A methionine in a loop of the target lies at the heart of the site examined here, with a valine and prolines offering further nonpolar surface and charged residues around the margins. The target is an XRE family transcriptional regulator from an unclassified Microbacterium, possibly a single domain of it, and the binder is a helical minibinder of 84 residues. No binding measurements enter this account: structures and outcomes alike are computed.

Target sequence: MTHWLVPLAAALQVSVDDLLRAEDDDDVVIRPTQRTDGARTTWALNRVDGRTMAMKMRLEPVPEISAPRVHPGFDWFLVIEGRVLLQLGDRRIEVTQGEAAEFSTMTPHAISAIDDPAELVMVFDREGQRAHLHR

Starting binder sequence: MERRKEIFMELLKENNPEYYEILMEIKKNHPDKYKEFLALRDNFVENFDPDLSEEEFIEKMKKYIPEFMKNFVSTVKRELEKEQ

This is the structural model for those sequences.
Amino acid sequence: MTHWLVPLAAALQVSVDDLLRAEDDDDVVIRPTQRTDGARTTWALNRVDGRTMAMKMRLEPVPEISAPRVHPGFDWFLVIEGRVLLQLGDRRIEVTQGEAAEFSTMTPHAISAIDDPAELVMVFDREGQRAHLHR
Amino acid sequence: MERRKEIFMELLKENNPEYYEILMEIKKNHPDKYKEFLALRDNFVENFDPDLSEEEFIEKMKKYIPEFMKNFVSTVKRELEKEQ
């Protein structure tokens, strides 16, 4: 098998490593790089292409709540581990594992873990991209 | 970026004078809530593309300021009712 890969790679002007790597499903599998900022770690779950963005987010519990944010758009999230407090205007809403929330980000909002680390999948639209990715 | 914050306040006063007067009452009577307004306004303005022209930014502010103020004022009103 492998003894013919060198001539094939040369004919196609690619390396042997490139031919072997083509079977790693990178065209359909997202293997995200994590980005940590304070108590928040994020993993981009889709390729940003002018549409909605999906990310996984891990929140460490902190004693002080985050300052609320306001920006155009809509957020949707699903809690996959732990519990979070959603601050939405004057409301304080607990969202637990298996539950989701959907809200306009024009309402002041913040999300924090309750007691233990929490993980969630967040989906937001293109208008929210700067607020979530370029902080 | 200080210019963009000024544009927000100018448009609020010119195009939404009823909200502006409510905000000035909040500034006088509830300075902690006014400080919260300034922080929210600053965060909001900073989330817009810095490469937008001033004219493009003005159009977006005209679009969003009414909803921004509605949400802020209603939140403050409900918070004050809870404090009694």

In the starting model, the binder's third helix runs along the target's Pro68 to Pro72, while its fourth helix passes the target's Met106 and reaches Asp90. Each variant introduces one or more swaps into the incumbent, the best binder so far, and is compared with it.

## Variant 1: L40Q and N43W

Together, L40Q and N43W are predicted to be severely damaging. In the incumbent's third helix, Leu40 rests against the target's Pro68, Val70 and Pro108, while Asn43 meets the target's Arg69 and hydrogen-bonds to the Val70 backbone. The variant yields no reliable bound arrangement. A polar glutamine may suit the nonpolar patch poorly, or tryptophan may crowd the strand, but the effects cannot be separated.

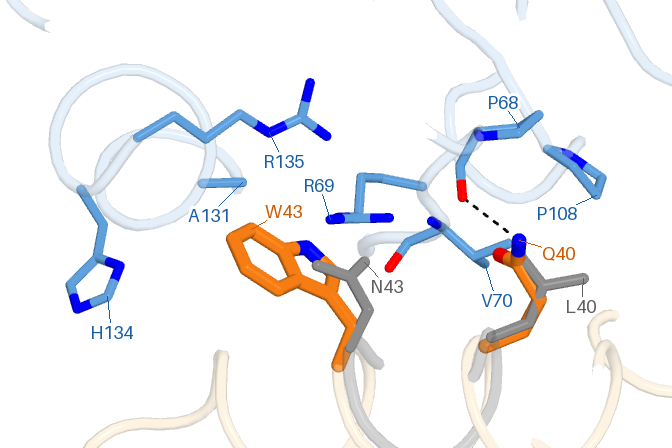
L40Q and N43W near the target's Pro68, Arg69, Val70 and Pro108, with old side chains in gray, new ones in orange and target residues in blue. These views use one predicted model apiece and draw its polar contacts as dashes; a bond that most other predictions lack is treated as absent in the text.

## Variant 2: F48E

The swap F48E is predicted to be damaging. Phe48, in the loop after the binder's third helix, lies against the target's Pro72. Glutamate gives up this contact and only grazes the target's Arg130, to which the binder's Asn47 gains a backbone hydrogen bond. Aromatic rings fit well against proline, and that fit is probably worth more than the polar replacement.

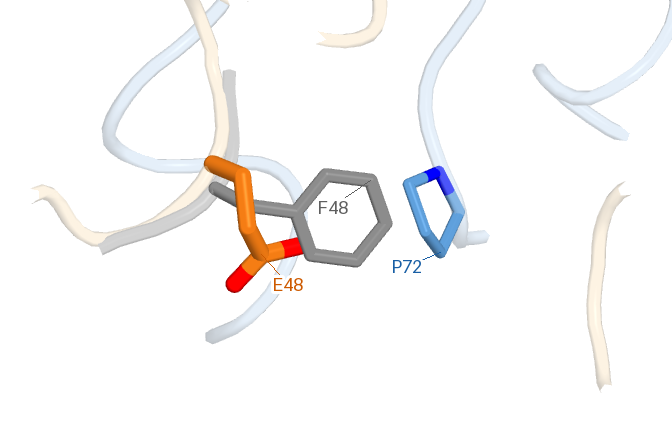
F48E beside the target's Pro72.

## Variant 3: M1N and F44M

Combining M1N with F44M is predicted to be strongly damaging. The binder's first residue makes no lasting target contact in either form. Phe44, in the third helix, spans the target's Val70, His71, Pro72 and Met106, whereas methionine reaches only Val70 and Met106. Contacts shift elsewhere too, including a new salt bridge from the binder's Lys60 to the target's Glu127. Loss of the broad central ring is the likelier cause, though it is not tested alone.

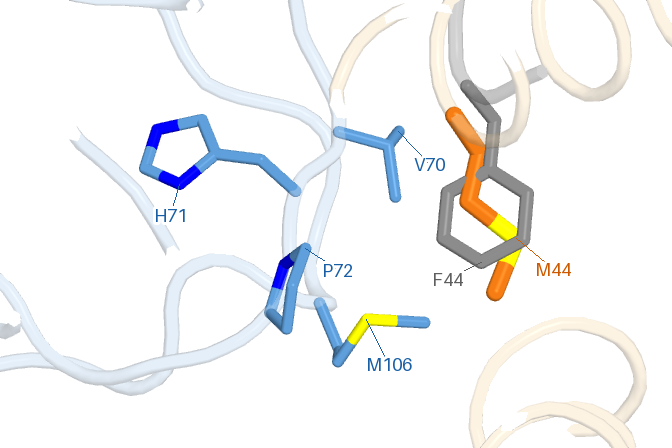
F44M among the target's Val70, His71, Pro72 and Met106.

## Variant 4: F68H and E79M

The fourth-helix pair F68H and E79M is predicted to be highly damaging. Histidine retains the contact of Phe68 with the target's Val70, and methionine settles against the target's Asp90, which Glu79 only brushed. The binder's Asn71 loses touch with the target's Thr107. A polar ring beside valine may be unfavorable, but either swap could be responsible.

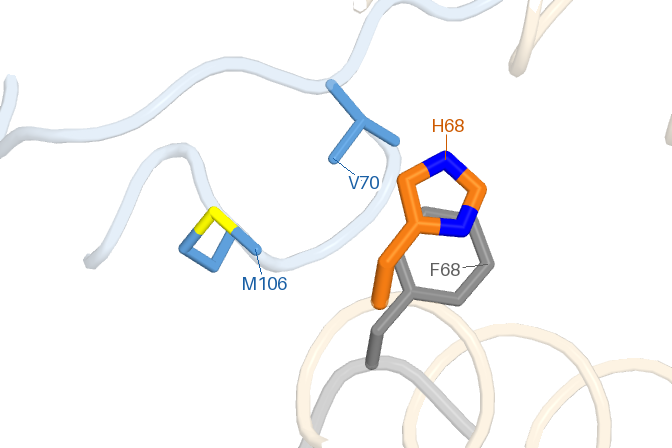
F68H beside the target's Val70 and Met106.

## Variant 5: F68M

F68M is predicted to be tolerated, with essentially no change. Methionine takes over the contact with the target's Val70, and the binder's Glu79 gains a salt bridge to the target's Arg92. A long, flexible, nonpolar side chain can apparently stand in for the ring. The incumbent keeps Phe68.

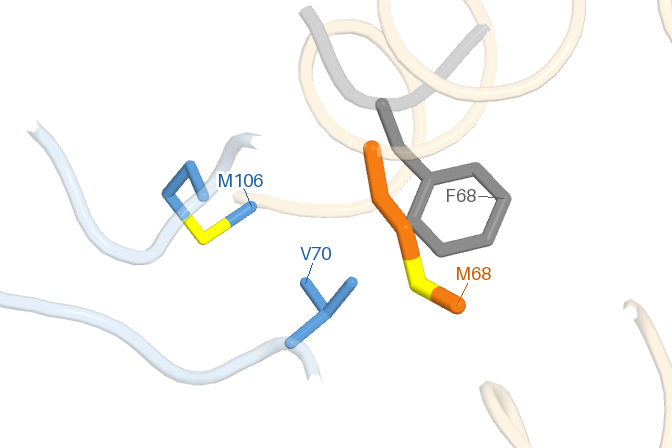
F68M with the target's Val70 and Met106.

## Variant 6: D49Y

The loop swap D49Y is predicted to be tolerated, leaving the design about level. The binder's Asp49 scarcely reaches the target's Arg130, while tyrosine lies against the target's Glu127 and Gly128 and hydrogen-bonds to Glu127. Meanwhile the binder's Asn47 slips away from the target's His71. The added contacts bring no net gain, and the swap is not retained.

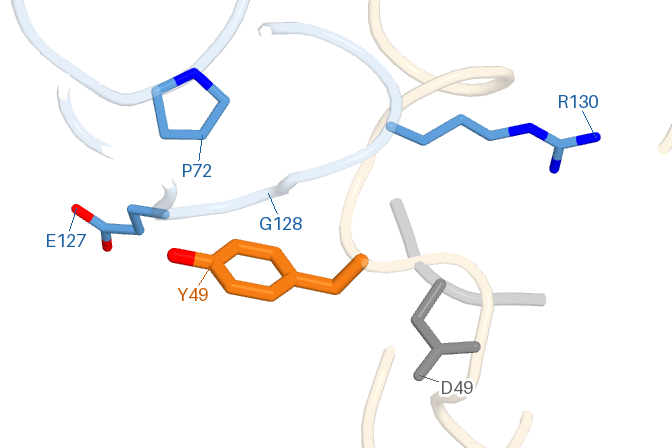
D49Y near the target's Pro72, Glu127, Gly128 and Arg130.

## Variant 7: F68L

Placing leucine in the fourth helix, F68L, is predicted to be damaging. Like phenylalanine and methionine, it touches the target's Val70, so the contacts do not explain the difference. Its shorter, branched shape may fill the space less well, whether against the target or within the binder.

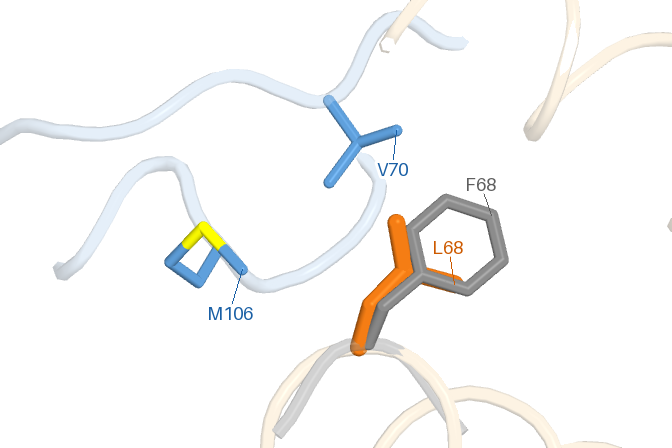
F68L next to the target's Val70 and Met106.

## Variant 8: D49L

For D49L the prediction is a tolerated, neutral change. Leucine, like aspartate, only skims the target's Arg130, and the binder's Asn47 gains a hydrogen bond to the backbone of the target's Ala131. Since acidic, aromatic and aliphatic residues fare alike, position 49 seems to contribute little. Asp49 stays.

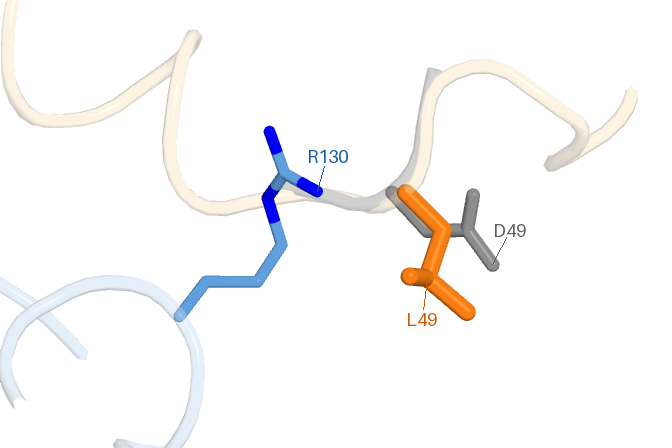
D49L near the target's Arg130.

## Variant 9: Y64V and E67G

Y64V together with E67G is predicted to be severely damaging. In the incumbent's fourth helix, Tyr64 covers the target's Pro72 and Met106, and Glu67 also flanks Met106. No dependable pose emerges for the variant. Shortening both side chains would plausibly uncover the methionine, and glycine may also destabilize the helix, but neither swap can be singled out.

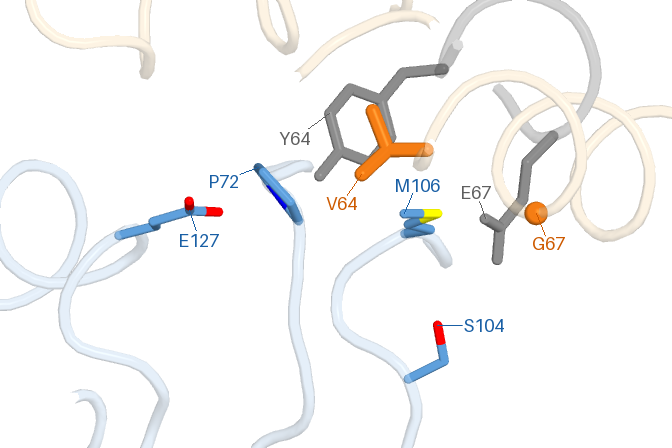
Y64V and E67G near the target's Pro72, Ser104, Met106 and Glu127.

## Variant 10: F48Y and E67D

Although both are conservative, F48Y and E67D are jointly predicted to be damaging. The binder's contacts from position 48 to the target's Pro72, and from position 67 to the target's Met106, both become marginal. The binder's Asn43 and Asn47 also lose contacts with the target's Val70 and His71 respectively, while its Asn71 gains a hydrogen bond to the target's Thr107. An added hydroxyl, a shortened acid or both may disturb a close fit.

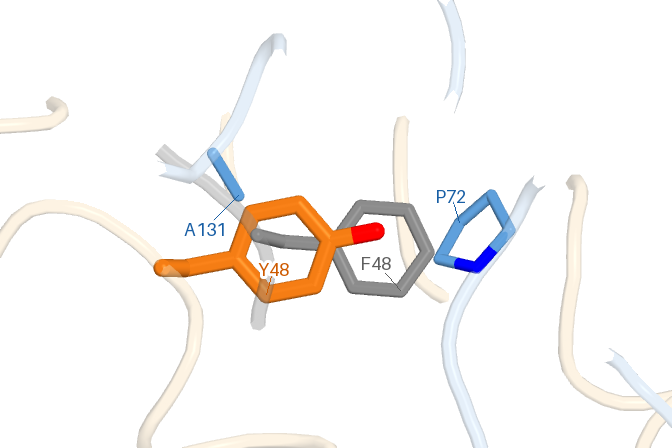
F48Y near the target's Pro72 and Ala131.

## Variant 11: N47S

N47S is predicted to be advantageous, and this variant becomes the incumbent. In the binder's third helix, Asn47 hydrogen-bonds to the backbone of the target's Val70 and contacts His71 and Ala131. Serine makes only glancing contact with the target's His71, Pro72 and Arg130. The binder's Lys60 gains a salt bridge to the target's Glu127, while its Leu40 loses contact with Val70. These changes do not clearly explain the gain, though a smaller residue may let the surfaces settle more comfortably.

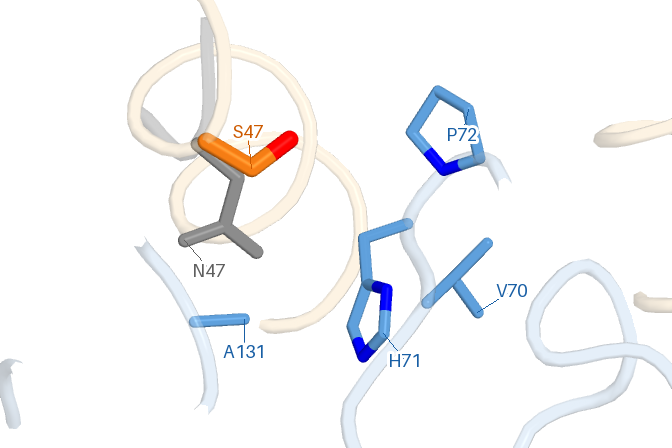
N47S beside the target's Val70, His71, Pro72 and Ala131.

## Variant 12: N71Q

Lengthening a fourth-helix amide through N71Q is predicted to be damaging. Both residues lie against the target's Met106 and Thr107, but asparagine hydrogen-bonds to the Met106 backbone, whereas glutamine bonds to Thr107 instead. The shorter amide probably has the appropriate reach to anchor this target loop by its main chain.

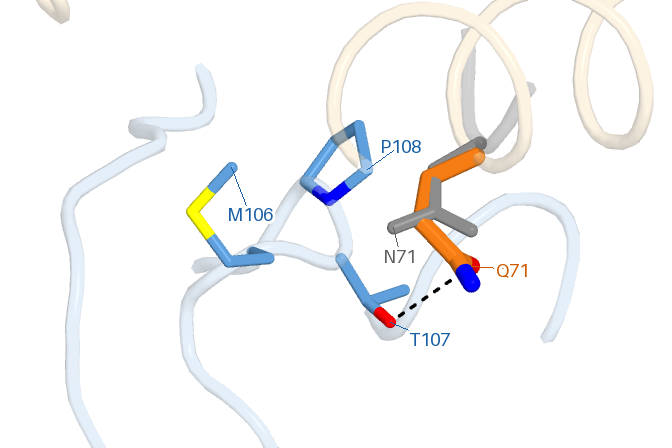
N71Q beside the target's Met106, Thr107 and Pro108.

## Variant 13: L40E and S47T

The prediction for L40E with S47T is that they are severely damaging. The incumbent's Leu40 sits against the target's Pro68, Arg69 and Pro108, and its Ser47 lightly touches His71, Pro72 and Arg130. The variant cannot be placed on the target with confidence. A charge between prolines is a plausible cause, echoing the polar swap in variant 1, but branching at position 47 could also contribute.

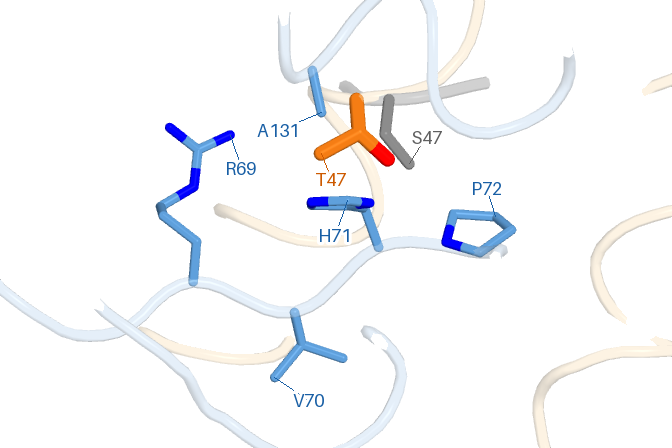
S47T near the target's Arg69, Val70, His71, Pro72 and Ala131.

## Variant 14: N43S

N43S is predicted to be tolerated, making no appreciable difference. Serine preserves both the contact with the target's Arg69 and the hydrogen bond to the Val70 backbone, suggesting that either small polar residue serves. The binder's Leu40 regains the target's Val70, while its Lys60 and Asn71 lose the Glu127 salt bridge and nonpolar contact with Met106 respectively. Asn43 is retained.

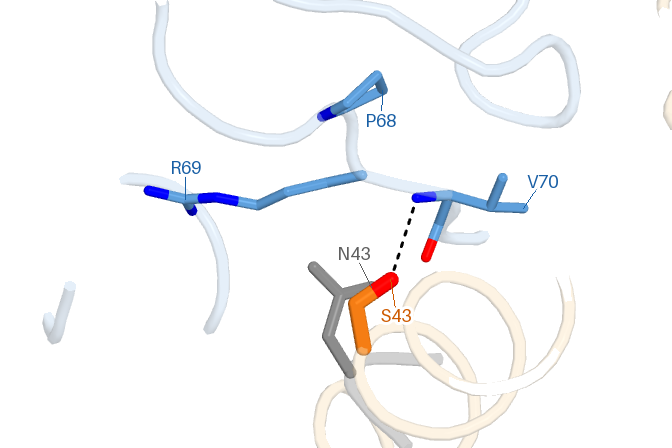
N43S along the target's Pro68, Arg69 and Val70.

## Variant 15: E67R and F68M

As a pair, E67R and F68M are predicted to be strongly damaging. Arginine still flanks the target's Met106 and adds a hydrogen bond to its Ser104, while methionine keeps the contact with its Val70. The binder's Lys60 loses the target's Glu127, and its Asn71 no longer rests against Met106. Because F68M alone is tolerated in an earlier background, suspicion falls on the charge reversal at position 67 or on the combination.

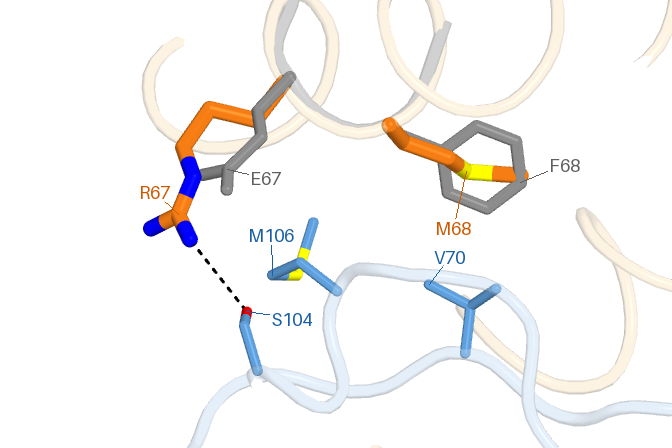
E67R and F68M near the target's Val70, Ser104 and Met106.

## Variant 16: E36F and R78K

Together, E36F and R78K are predicted to be advantageous, and both pass into the incumbent. Glu36, in the binder's third helix, has no persistent target contact, whereas phenylalanine lies against the target's Pro68. In the fourth helix, lysine keeps the contact of Arg78 with the target's Asp90. The binder's Leu40 also recovers the target's Val70, and its Glu79 forms a salt bridge with the target's Arg92. Covering another proline with a ring is an attractive explanation, but neither swap is isolated.

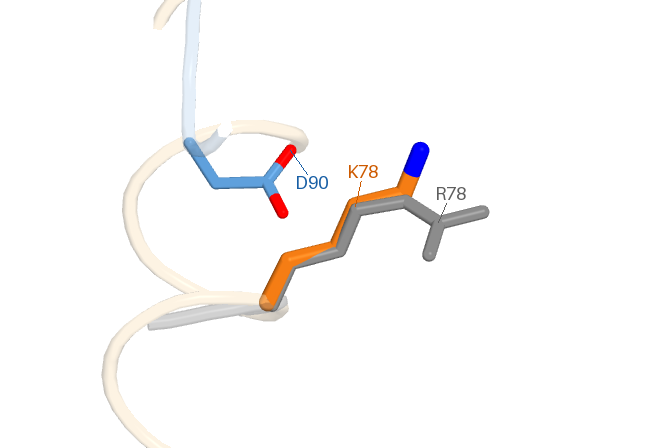
R78K beside the target's Asp90.

## Variant 17: N43S

In this background, N43S is again predicted to be tolerated, with no net change. The binder's Asn43 now hydrogen-bonds to the backbones of the target's Pro68 and Val70. Serine keeps the Val70 bond and the contact with Arg69, and the binder's Phe44 gains a main-chain hydrogen bond with Val70. The bond to Pro68 thus appears dispensable, though Asn43 remains in the incumbent.

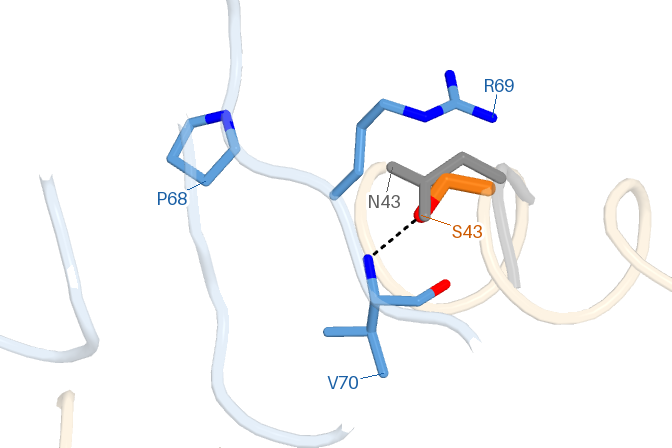
N43S with the target's Pro68, Arg69 and Val70.

## The resulting design

The best design overall is variant 16, which carries E36F, N47S and R78K. It is predicted to improve on the starting binder, and its interface is modelled with confidence.

Final binder sequence: MERRKEIFMELLKENNPEYYEILMEIKKNHPDKYKFFLALRDNFVESFDPDLSEEEFIEKMKKYIPEFMKNFVSTVKKELEKEQ

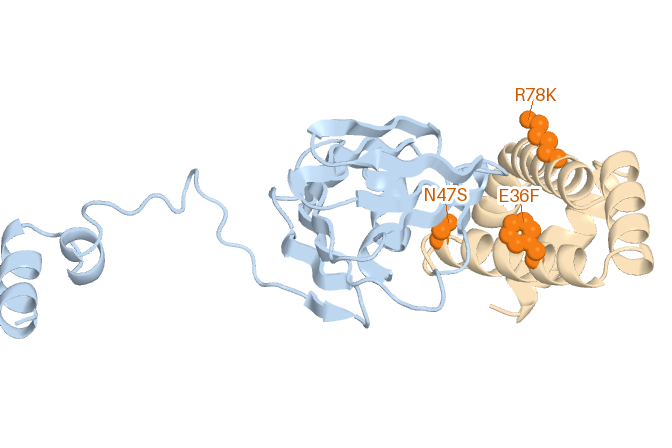
The final complex, with the target in pale blue, the binder in pale orange and side chains that differ from the start as orange spheres.

## What the target asks of a binder

The predictions favor a nonpolar, largely aromatic cover over the target's Pro68, Val70, Pro72, Met106 and Pro108. The binder supplies it through Leu40, Phe44, Phe48, Tyr64 and Phe68, with Phe36 extending the edge. Evidence from single swaps supports phenylalanine over glutamate at position 48, and phenylalanine or methionine over leucine at position 68. The case for the other positions rests on paired swaps.

Around this core, the predictions favor compact polar residues on the binder: asparagine or serine at 43 to bond with the target's Val70 backbone, serine at 47, and asparagine at 71 to bond with the target's Met106 backbone. Glutamate remains the best-supported choice at 67. At the rim, the binder's Lys78 and Lys82 meet the target's Asp90, and its Lys60 and Glu79 pair with the target's Glu127 and Arg92, although these last bridges come and go without tracking the outcome. Binder position 49 is permissive.

The changes to avoid, on these predictions, are polar or charged residues in the nonpolar cover, smaller replacements for the rings at 44 and 64, a longer amide at 71, and probably a bulky residue at 43. An added hydrogen bond or salt bridge does not appear to make up for a poorer fit over the target's valine, prolines and methionine.